Fitting a nanobody to an acidic, partly nonpolar site on eIF1

A surface that mixes carboxylates with methionines and aromatic rings poses a chemical problem: a binder must cover the nonpolar groups while leaving the charges with water or a polar partner. The target here, eukaryotic translation initiation factor eIF1 from Anaeramoeba flamelloides, presents such a surface. All structures and outcomes below are computed predictions, not measurements.

Target sequence: MTDIQNLETYDPFEDVDQDTETKKTKTSVFQPIHLRVKTRRGKKKITTIENLSSEFDLKMMLKEMRKKFCCNGSIVNDERLGEVIQLSGDQREPVAEFLIQEEITTKRGIKIHGN

Starting nanobody: QVQLVESGGGLVRTGGSLRLSCAASGSTFSKYIFKWYRQAPGLQREWIATIEPDEPPSYASSVEGRFTGSRENEETVYLYLNNLEPEDTAVYYCEVRLGRFFKPYWGQGTQVTVSS

Computed backbone of the complex, before any changes:
Amino acid sequence: MTDIQNLETYDPFEDVDQDTETKKTKTSVFQPIHLRVKTRRGKKKITTIENLSSEFDLKMMLKEMRKKFCCNGSIVNDERLGEVIQLSGDQREPVAEFLIQEEITTKRGIKIHGN
Amino acid sequence: QVQLVESGGGLVRTGGSLRLSCAASGSTFSKYIFKWYRQAPGLQREWIATIEPDEPPSYASSVEGRFTGSRENEETVYLYLNNLEPEDTAVYYCEVRLGRFFKPYWGQGTQVTVSS
């Protein structure tokens, strides 16, 4: 009879075992929001905003950013990334300023990618 | 993890008054934005009042002058319903946000019924 200890040990989600250091609780500051630009069909650029906490109302954020930046946008569900805000054009700097001014995060909480 | 509990609904006659309360729990906070909504059968949910930390309450025109919102403390707000009319019959809901761009949390609602 084989009694195999297993998968739980291999799955890293519990390795954190809890009470060591409690590092898990401080990470909202160290999990940056990612701002990226991609080129779509016809050379148009879009800006994506990734890793927004599930506590934020992305519809309201999108509405305000569309108004302030005079751009179009949408929220898409990515199977890996969850909900992602997309904005027309290269809006990386205006978005960074918005996130800081509205106290959604700090400068350290944003990573602007150069592509 | 914020939970809301509304209370204070009930049956009253036309011209009567009620006090609704909304209590939030779940975390420490100082800037909760509370809003009151209502939904009558067959109608869309209607905004009726907003209670913000540093602003006077604001009201929908349909209830201004009859309804008064107040904040008792950081976690509890009231809505005073005066001179009630049958058209005020609805389920009254409280909404709270931790800040302008945070998700809303909703209570289960409290029924207000105004009889002729």
């Amino acid at each position: 009879m084989t009694d195999i200890q297993n998968l739980e040990t291999y799955d890293p989600f519990e390795d954190v075992d809890q009470d060591t250091e409690t590092k898990k609780t401080k990470t909202s500051v160290f999990q940056p929001i990612h701002l990226r630009v991609k080129t779509r069909r016809g050379k148009k650029k879009i800006t994506t905003i990734e890793n927004l906490s599930s506590e934020f109302d992305l519809k309201m954020m999108l509405k305000e950013m569309r108004k302030k930046f005079c751009c179009n946008g949408s929220i898409v569900n990515d199977e890996r990334l969850g909900e992602v805000i997309q904005l027309s054009g290269d809006q990386r700097e205006p978005v960074a300023e918005f996130l800081i001014q509205e106290e959604i995060t700090t400068k350290r909480g944003i990573k602007i990618h150069g592509n | 993890q914020v939970q809301l509990v509304e209370s204070g609904g009930g049956l009253v006659r036309t011209g009567g008054s009620l006090r609704l309360s909304c209590a939030a729990s779940g975390s420490t906070f100082s800037k909760y934005i509370f809003k009151w909504y209502r939904q009558a059968p067959g109608l869309q949910r209607e905004w009726i009042a907003t209670i913000e930390p540093d602003e006077p309450p604001s009201y929908a025109s349909s209830v201004e002058g009859r309804f008064t919102g107040s904040r008792e403390n950081e976690e509890t707000v009231y809505l005073y319903l005066n001179n009630l009319e049958p058209e005020d019959t609805a389920v009254y809901y409280c909404e709270v946000r931790l800040g302008r761009f945070f998700k809303p949390y909703w209570g289960q609602g409290t029924q207000v019924t105004v009889s002729s």

Numbering is sequential along each chain and follows no antibody scheme. The nanobody initially engages through its third binding loop, CDR3. Its Phe101 lies against target Met60, Met61, Glu64, Phe98, Glu102 and Ile104, while its Phe102 and Lys103 follow the target loop from Ser54 to Asp57. Its Arg97 and Arg100 form salt bridges with target Asp57 and Glu64, respectively. Each step alters the parent sequence, meaning the best nanobody so far, and substitutions are carried forward only when the variant improves on it.

Step 1 is Arg100→Ser/Phe101→Gly/Phe102→Met, replacing the partner of target Glu64, the ring against the target methionines, and the ring on target Glu55 and Phe56. The variant comes out far behind in the prediction. It docks differently: Ser100 hydrogen-bonds to target Glu55, Met102 meets target Ile104 and Thr105, and Gly101 has no lasting contact. Losing the Phe101 ring is a plausible cause, though it is not isolated here.

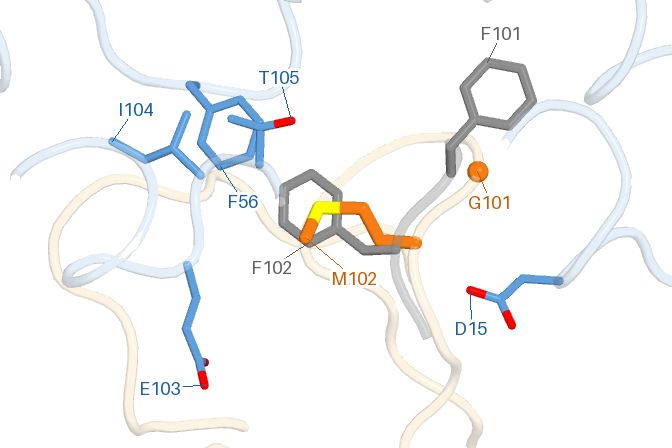
Phe101→Gly/Phe102→Met near target Phe56, Ile104 and Thr105, with the old binder laid onto the new pose, old side chains gray, new ones orange and target residues blue. Here and below, any dashes link polar atoms that lie close in one sampled model; a bond that most other predictions lack is treated as absent in the text.

Step 2, Phe29→Ile, changes a residue in the first binding loop, CDR1, that has no stable contact with the target. The prediction is essentially unchanged. Isoleucine also finds no partner, which probably explains the indifference.

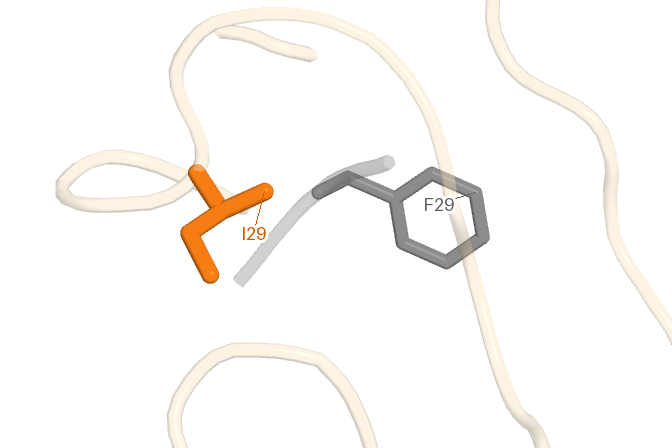
Phe29→Ile, with no target residue near enough to draw.

Step 3 combines Lys31→Arg/Phe102→Gly/Tyr105→Phe. Of the old residues, only Phe102 has steady contacts, with target Glu55 and Phe56. The predicted effect is positive, and this becomes the parent sequence. The pose shifts: Arg31 forms a salt bridge with target Glu103, Phe105 rests on target Glu55, and Gly102 only grazes the target loop. Binder Val2 gains a backbone hydrogen bond to target Glu55, Phe29 reaches target Glu103 and Leu98 meets target Phe56, while Arg97 loses its salt bridge. Removing the ring at 102 may let the nanobody settle differently, but the credit belongs to the combination.

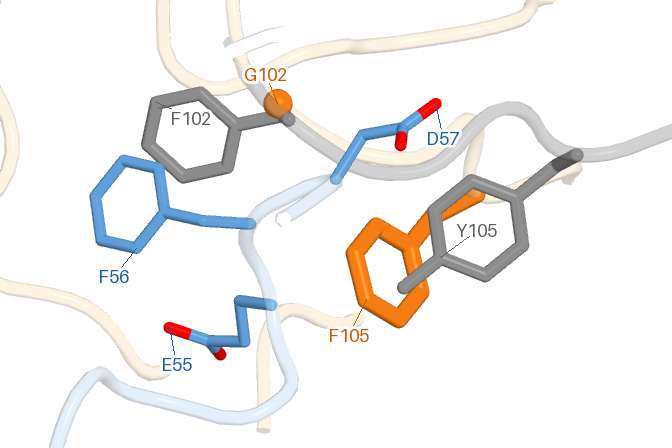
Phe102→Gly/Tyr105→Phe beside target Glu55, Phe56 and Asp57.

In step 4, Ser27→Gly/Phe29→Tyr/Gly102→Ser alters the ring on target Glu103 and two residues that brush target Glu55. It is computed to be strongly unfavorable. Ser102 touches as lightly as glycine, but binder positions 27 and 29 disengage, and the Val2 hydrogen bond and Arg31 salt bridge disappear. The cost seems to lie in CDR1 losing its hold.

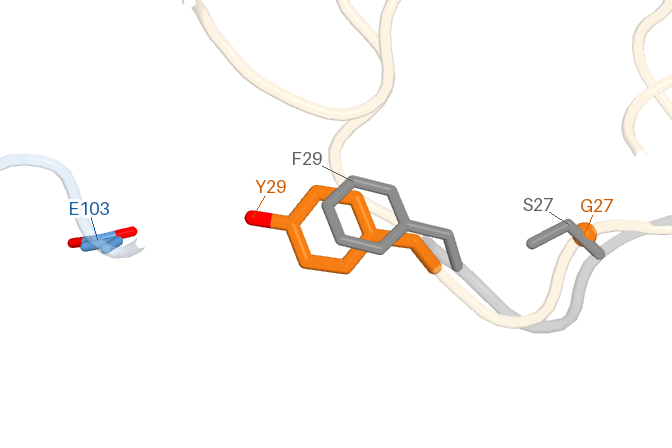
Ser27→Gly/Phe29→Tyr near target Glu103, with the old binder laid onto the new pose.

Step 5 is Phe101→Tyr/Lys103→Val/Phe105→Tyr. Phe101 sits against the target helices, Lys103 hydrogen-bonds to the backbone of target Ser54, and Phe105 lies on target Glu55. The variant comes out behind in the prediction. Tyr101 keeps the same partners, but Val103 lacks the Ser54 bond and Tyr105 scarcely reaches Glu55. Binder Val2, Phe29 and Arg100 also lose interactions, so several small losses may add up.

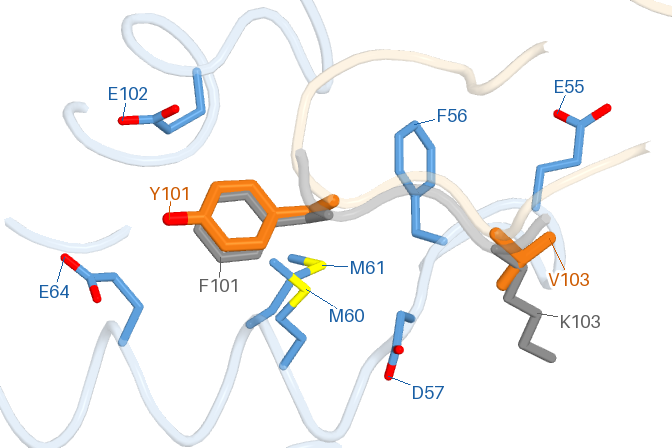
Phe101→Tyr/Lys103→Val with target Glu55 to Asp57, Met60 and Met61.

Step 6, Arg31→Met/Arg100→Gly/Gly102→Val, replaces the arginines paired with target Glu103, Glu64 and Glu102, and the glycine beside target Phe56. The predicted effect is strongly negative. No reliable pose emerges, so new contacts cannot be assigned. Lost positive charge and crowding at binder position 102 are both possible causes.

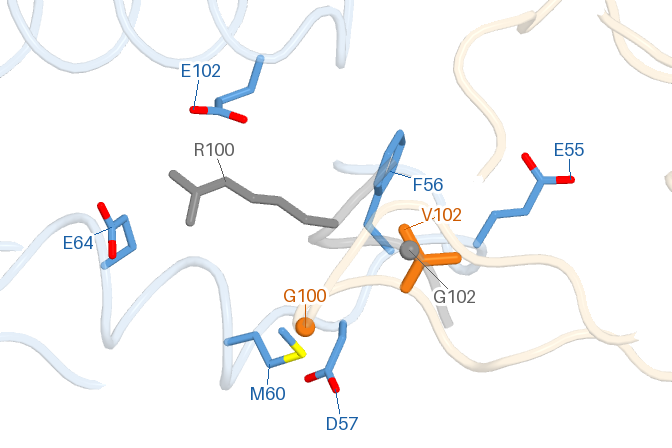
Arg100→Gly/Gly102→Val laid onto the parent pose, near target Phe56, Glu64 and Glu102.

Step 7 applies Arg31→Lys to the residue bridging to target Glu103. The two designs come out level in the prediction. Lysine still lies against Glu103 without the salt bridge, suggesting that the bridge itself adds little. Arg31 stays.

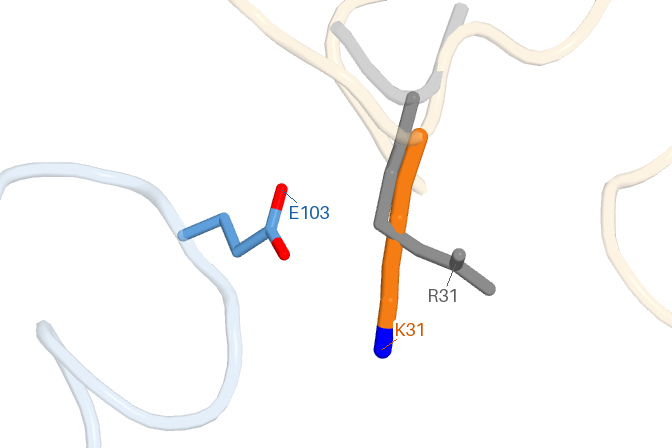
Arg31→Lys beside target Glu103.

Step 8, Phe29→Thr/Gly102→Lys/Lys103→Asp, changes the ring on target Glu103 and two residues along target Glu55 to Asp57. The variant falls far behind in the prediction and cannot be placed with confidence. Aspartate would face two target carboxylates, making repulsion likely, although the other substitutions may contribute.

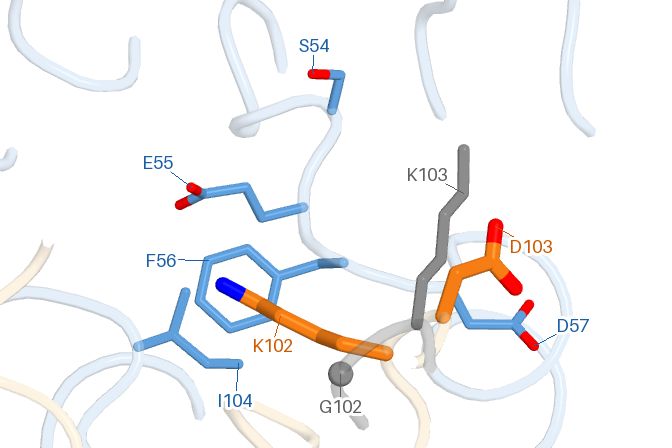
Gly102→Lys/Lys103→Asp laid onto the parent pose, beside target Ser54 to Asp57.

In step 9, Arg100→His replaces the salt-bridge partner of target Glu64 and Glu102. The computed effect is neutral, and Arg100 stays. Histidine only skims target Met60 and Glu102, and binder Phe29 loses its packing on target Glu103. Perhaps the bridges gain little more than it costs to strip water from their charges.

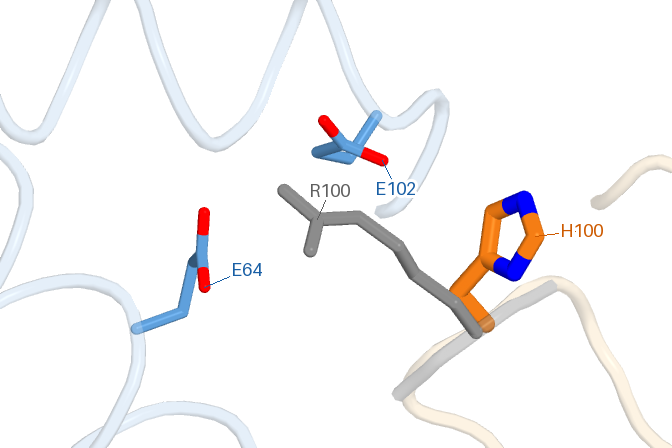
Arg100→His near target Glu64 and Glu102.

Step 10, Phe29→Tyr, adds a hydroxyl to the ring on target Glu103. The prediction hardly moves. Tyrosine makes only glancing contact with target Phe56 and Glu103, so the original ring's packing appears to matter little. This substitution alone does not reproduce the loss in step 4.

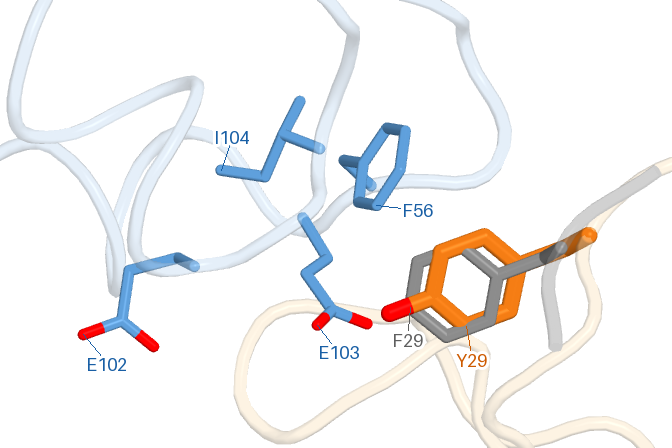
Phe29→Tyr near target Phe56 and Glu102 to Ile104.

Step 11 is Lys103→Gln. The lysine lies along target Glu55, Phe56 and Asp57 and hydrogen-bonds to the backbones of target Ser54 and Glu55. The substitution is computed to be unfavorable. Glutamine keeps the packing and the Glu55 bond, and trades the Ser54 bond for one to the Phe56 backbone. A neutral amide may pay for leaving water without lysine's attraction to the acidic loop.

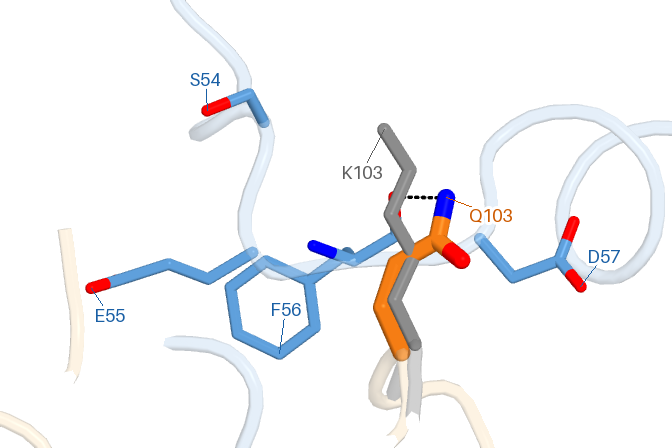
Lys103→Gln along target Ser54 to Asp57.

Step 12, Lys103→Ile, replaces the same lysine on the same target loop. It comes out ahead in the prediction and enters the parent sequence. Isoleucine gives up the bond to target Ser54 but keeps the backbone bond to target Glu55 and the packing. No new contact explains the gain. A β-branched, nonpolar side chain may cover target Phe56 more cheaply than lysine or glutamine and favor an extended backbone. The similar valine in step 5 came with other substitutions, so its own effect is unknown.

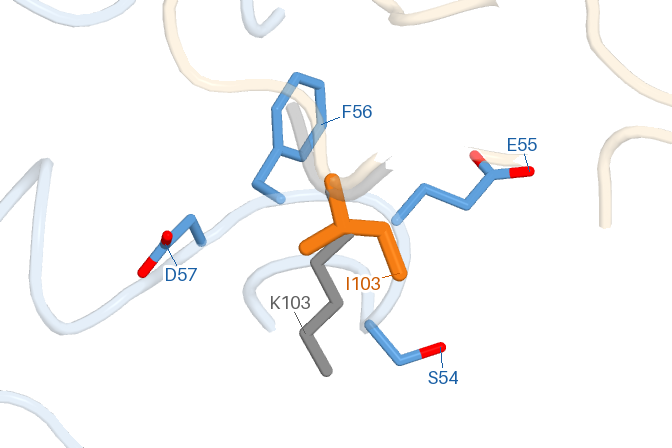
Lys103→Ile along target Ser54 to Asp57.

Step 13 combines Ser27→Thr/Phe29→His/Gly102→Leu, at residues now in light contact with target Glu55, Glu103 and Glu55 to Asp57, respectively. The predicted effect is large and negative. Leu102 presses on target Glu55 and Phe56 and binder Arg97 regains its salt bridge, while binder positions 2, 27, 29 and 31 lose contacts. This resembles the starting interface, suggesting that bulk at 102 holds CDR1 away from the target.

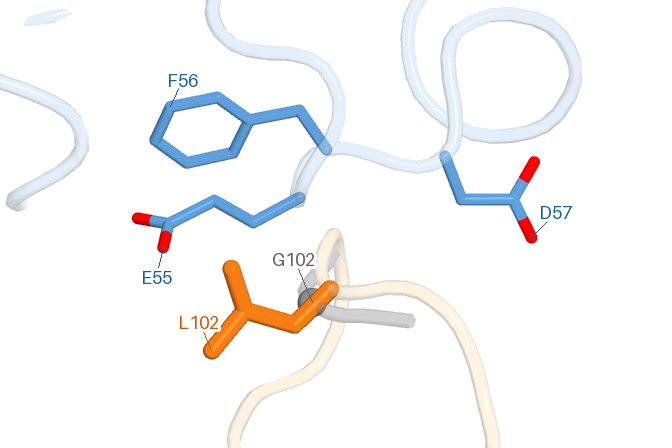
Gly102→Leu beside target Glu55, Phe56 and Asp57.

In step 14, Leu98→Asp changes a side chain resting on target Glu55 and Phe56. It is computed to be highly unfavorable. Aspartate makes no lasting contact, and binder Val2, Arg31 and Phe105 lose interactions, although Arg97 again pairs with target Asp57. A carboxylate probably both fails to cover Phe56 and repels Glu55.

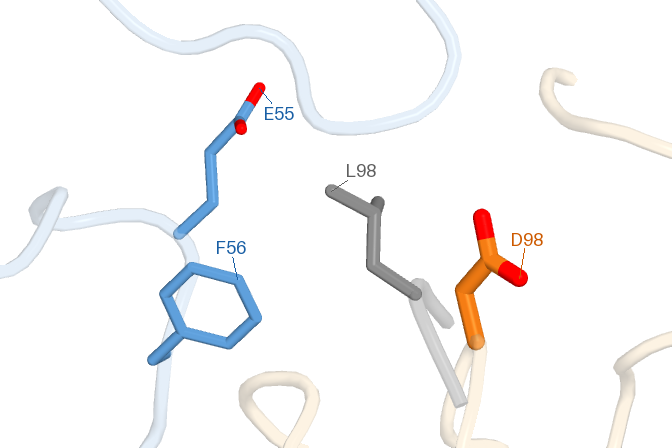
Leu98→Asp near target Glu55 and Phe56.

Step 15 is Phe101→Asn. The ring contacts target Met60, Met61, Glu64, Phe98 and Glu102, and the residue's backbone bonds to that of target Asp57. The variant comes out far behind in the prediction, with no dependable pose. A small polar amide presumably cannot fill this largely nonpolar hollow.

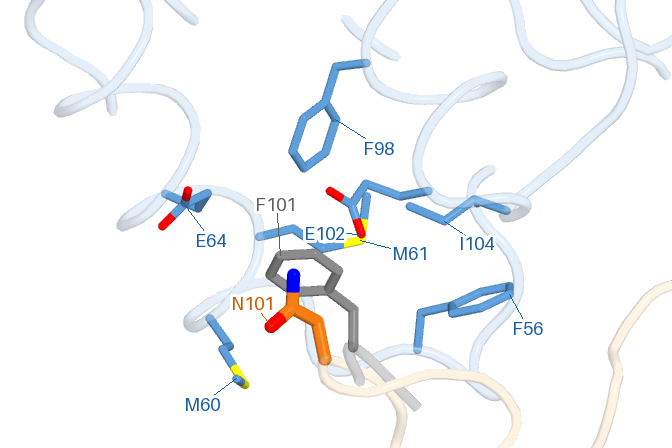
Phe101→Asn laid onto the parent pose, among target Met60, Met61 and Phe98.

Step 16, Phe101→Asp, replaces the same ring between the target helices. The predicted effect is sharply negative, and the placement is again uncertain. Repulsion from target Glu64 and Glu102 may contribute, but the asparagine result suggests that losing the ring is enough.

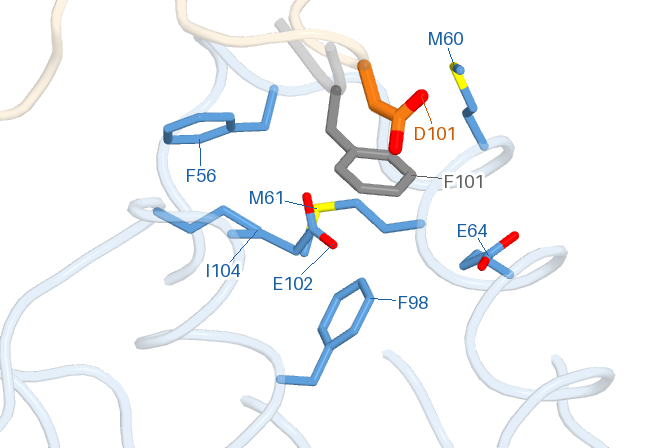
Phe101→Asp laid onto the parent pose, among target Met61, Glu64, Phe98 and Glu102.

Step 17, Arg100→Lys, exchanges the cation paired with target Glu64 and Glu102. The prediction is about even, so Arg100 remains. Lysine merely brushes target Met60 and Glu102. As with histidine, the salt bridges appear dispensable.

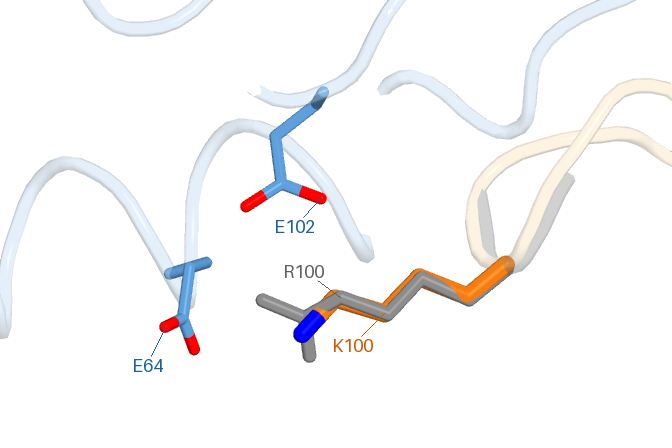
Arg100→Lys near target Glu64 and Glu102.

Step 18 makes Phe29→Ile, where the ring now just grazes target Glu103. It is computed to be favorable and is kept. Ile29 nestles against target Thr105 and Thr106, and binder Ser30 gains a hydrogen bond to the backbone of target Glu103. The same substitution is neutral in step 2, probably because CDR1 only comes within reach after the pose shifts in step 3.

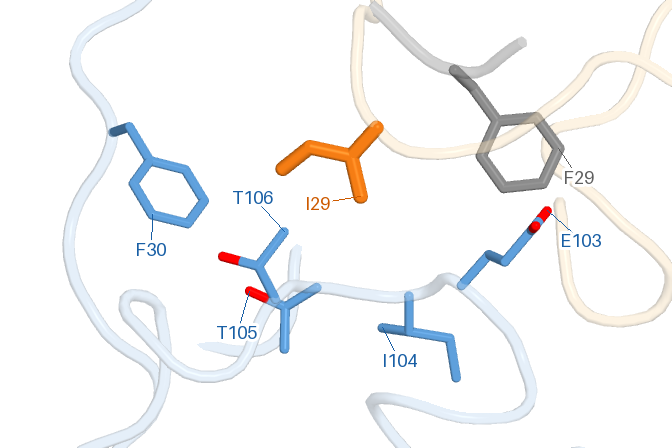
Phe29→Ile near target Phe30 and Glu103 to Thr106.

The best design overall carries Phe29→Ile/Lys31→Arg/Phe102→Gly/Lys103→Ile/Tyr105→Phe. It comes out far ahead of the starting nanobody in the prediction, with a confidently modelled interface.

Final sequence: QVQLVESGGGLVRTGGSLRLSCAASGSTISRYIFKWYRQAPGLQREWIATIEPDEPPSYASSVEGRFTGSRENEETVYLYLNNLEPEDTAVYYCEVRLGRFGIPFWGQGTQVTVSS

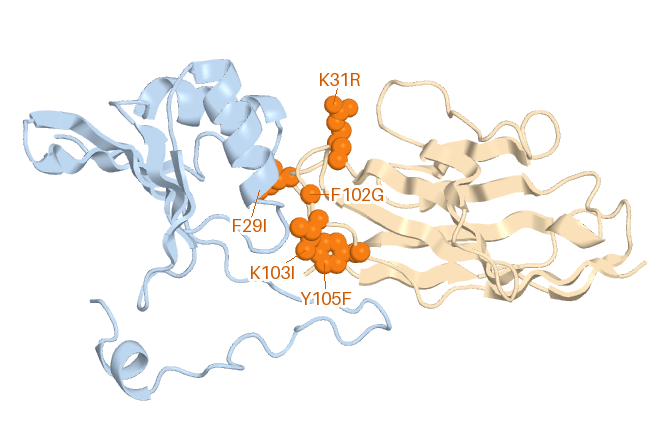
The final complex, with the target pale blue, the nanobody pale orange and side chains that differ from the start as orange spheres.

The predictions favor a binder that meets this acidic site mainly with nonpolar side chains and backbone hydrogen bonds. Binder position 101 calls for an aromatic ring against target Met60, Met61 and Phe98. Leucine at 98 and isoleucine at 103 cover target Glu55 and Phe56, while the backbones of binder 101 and 103 pair with target Asp57 and Glu55. Glycine at 102 and phenylalanine at 105 accompany the preferred pose, though neither is tested alone, and in that pose isoleucine at 29 suits target Thr105 and Thr106. Salt bridges from binder 31 or 100 can be given up, one position at a time, at little predicted cost. The predictions disfavor small polar or acidic residues at 101, aspartate at 98 and glutamine at 103, and, less certainly, an acid at 103 or added bulk at 102.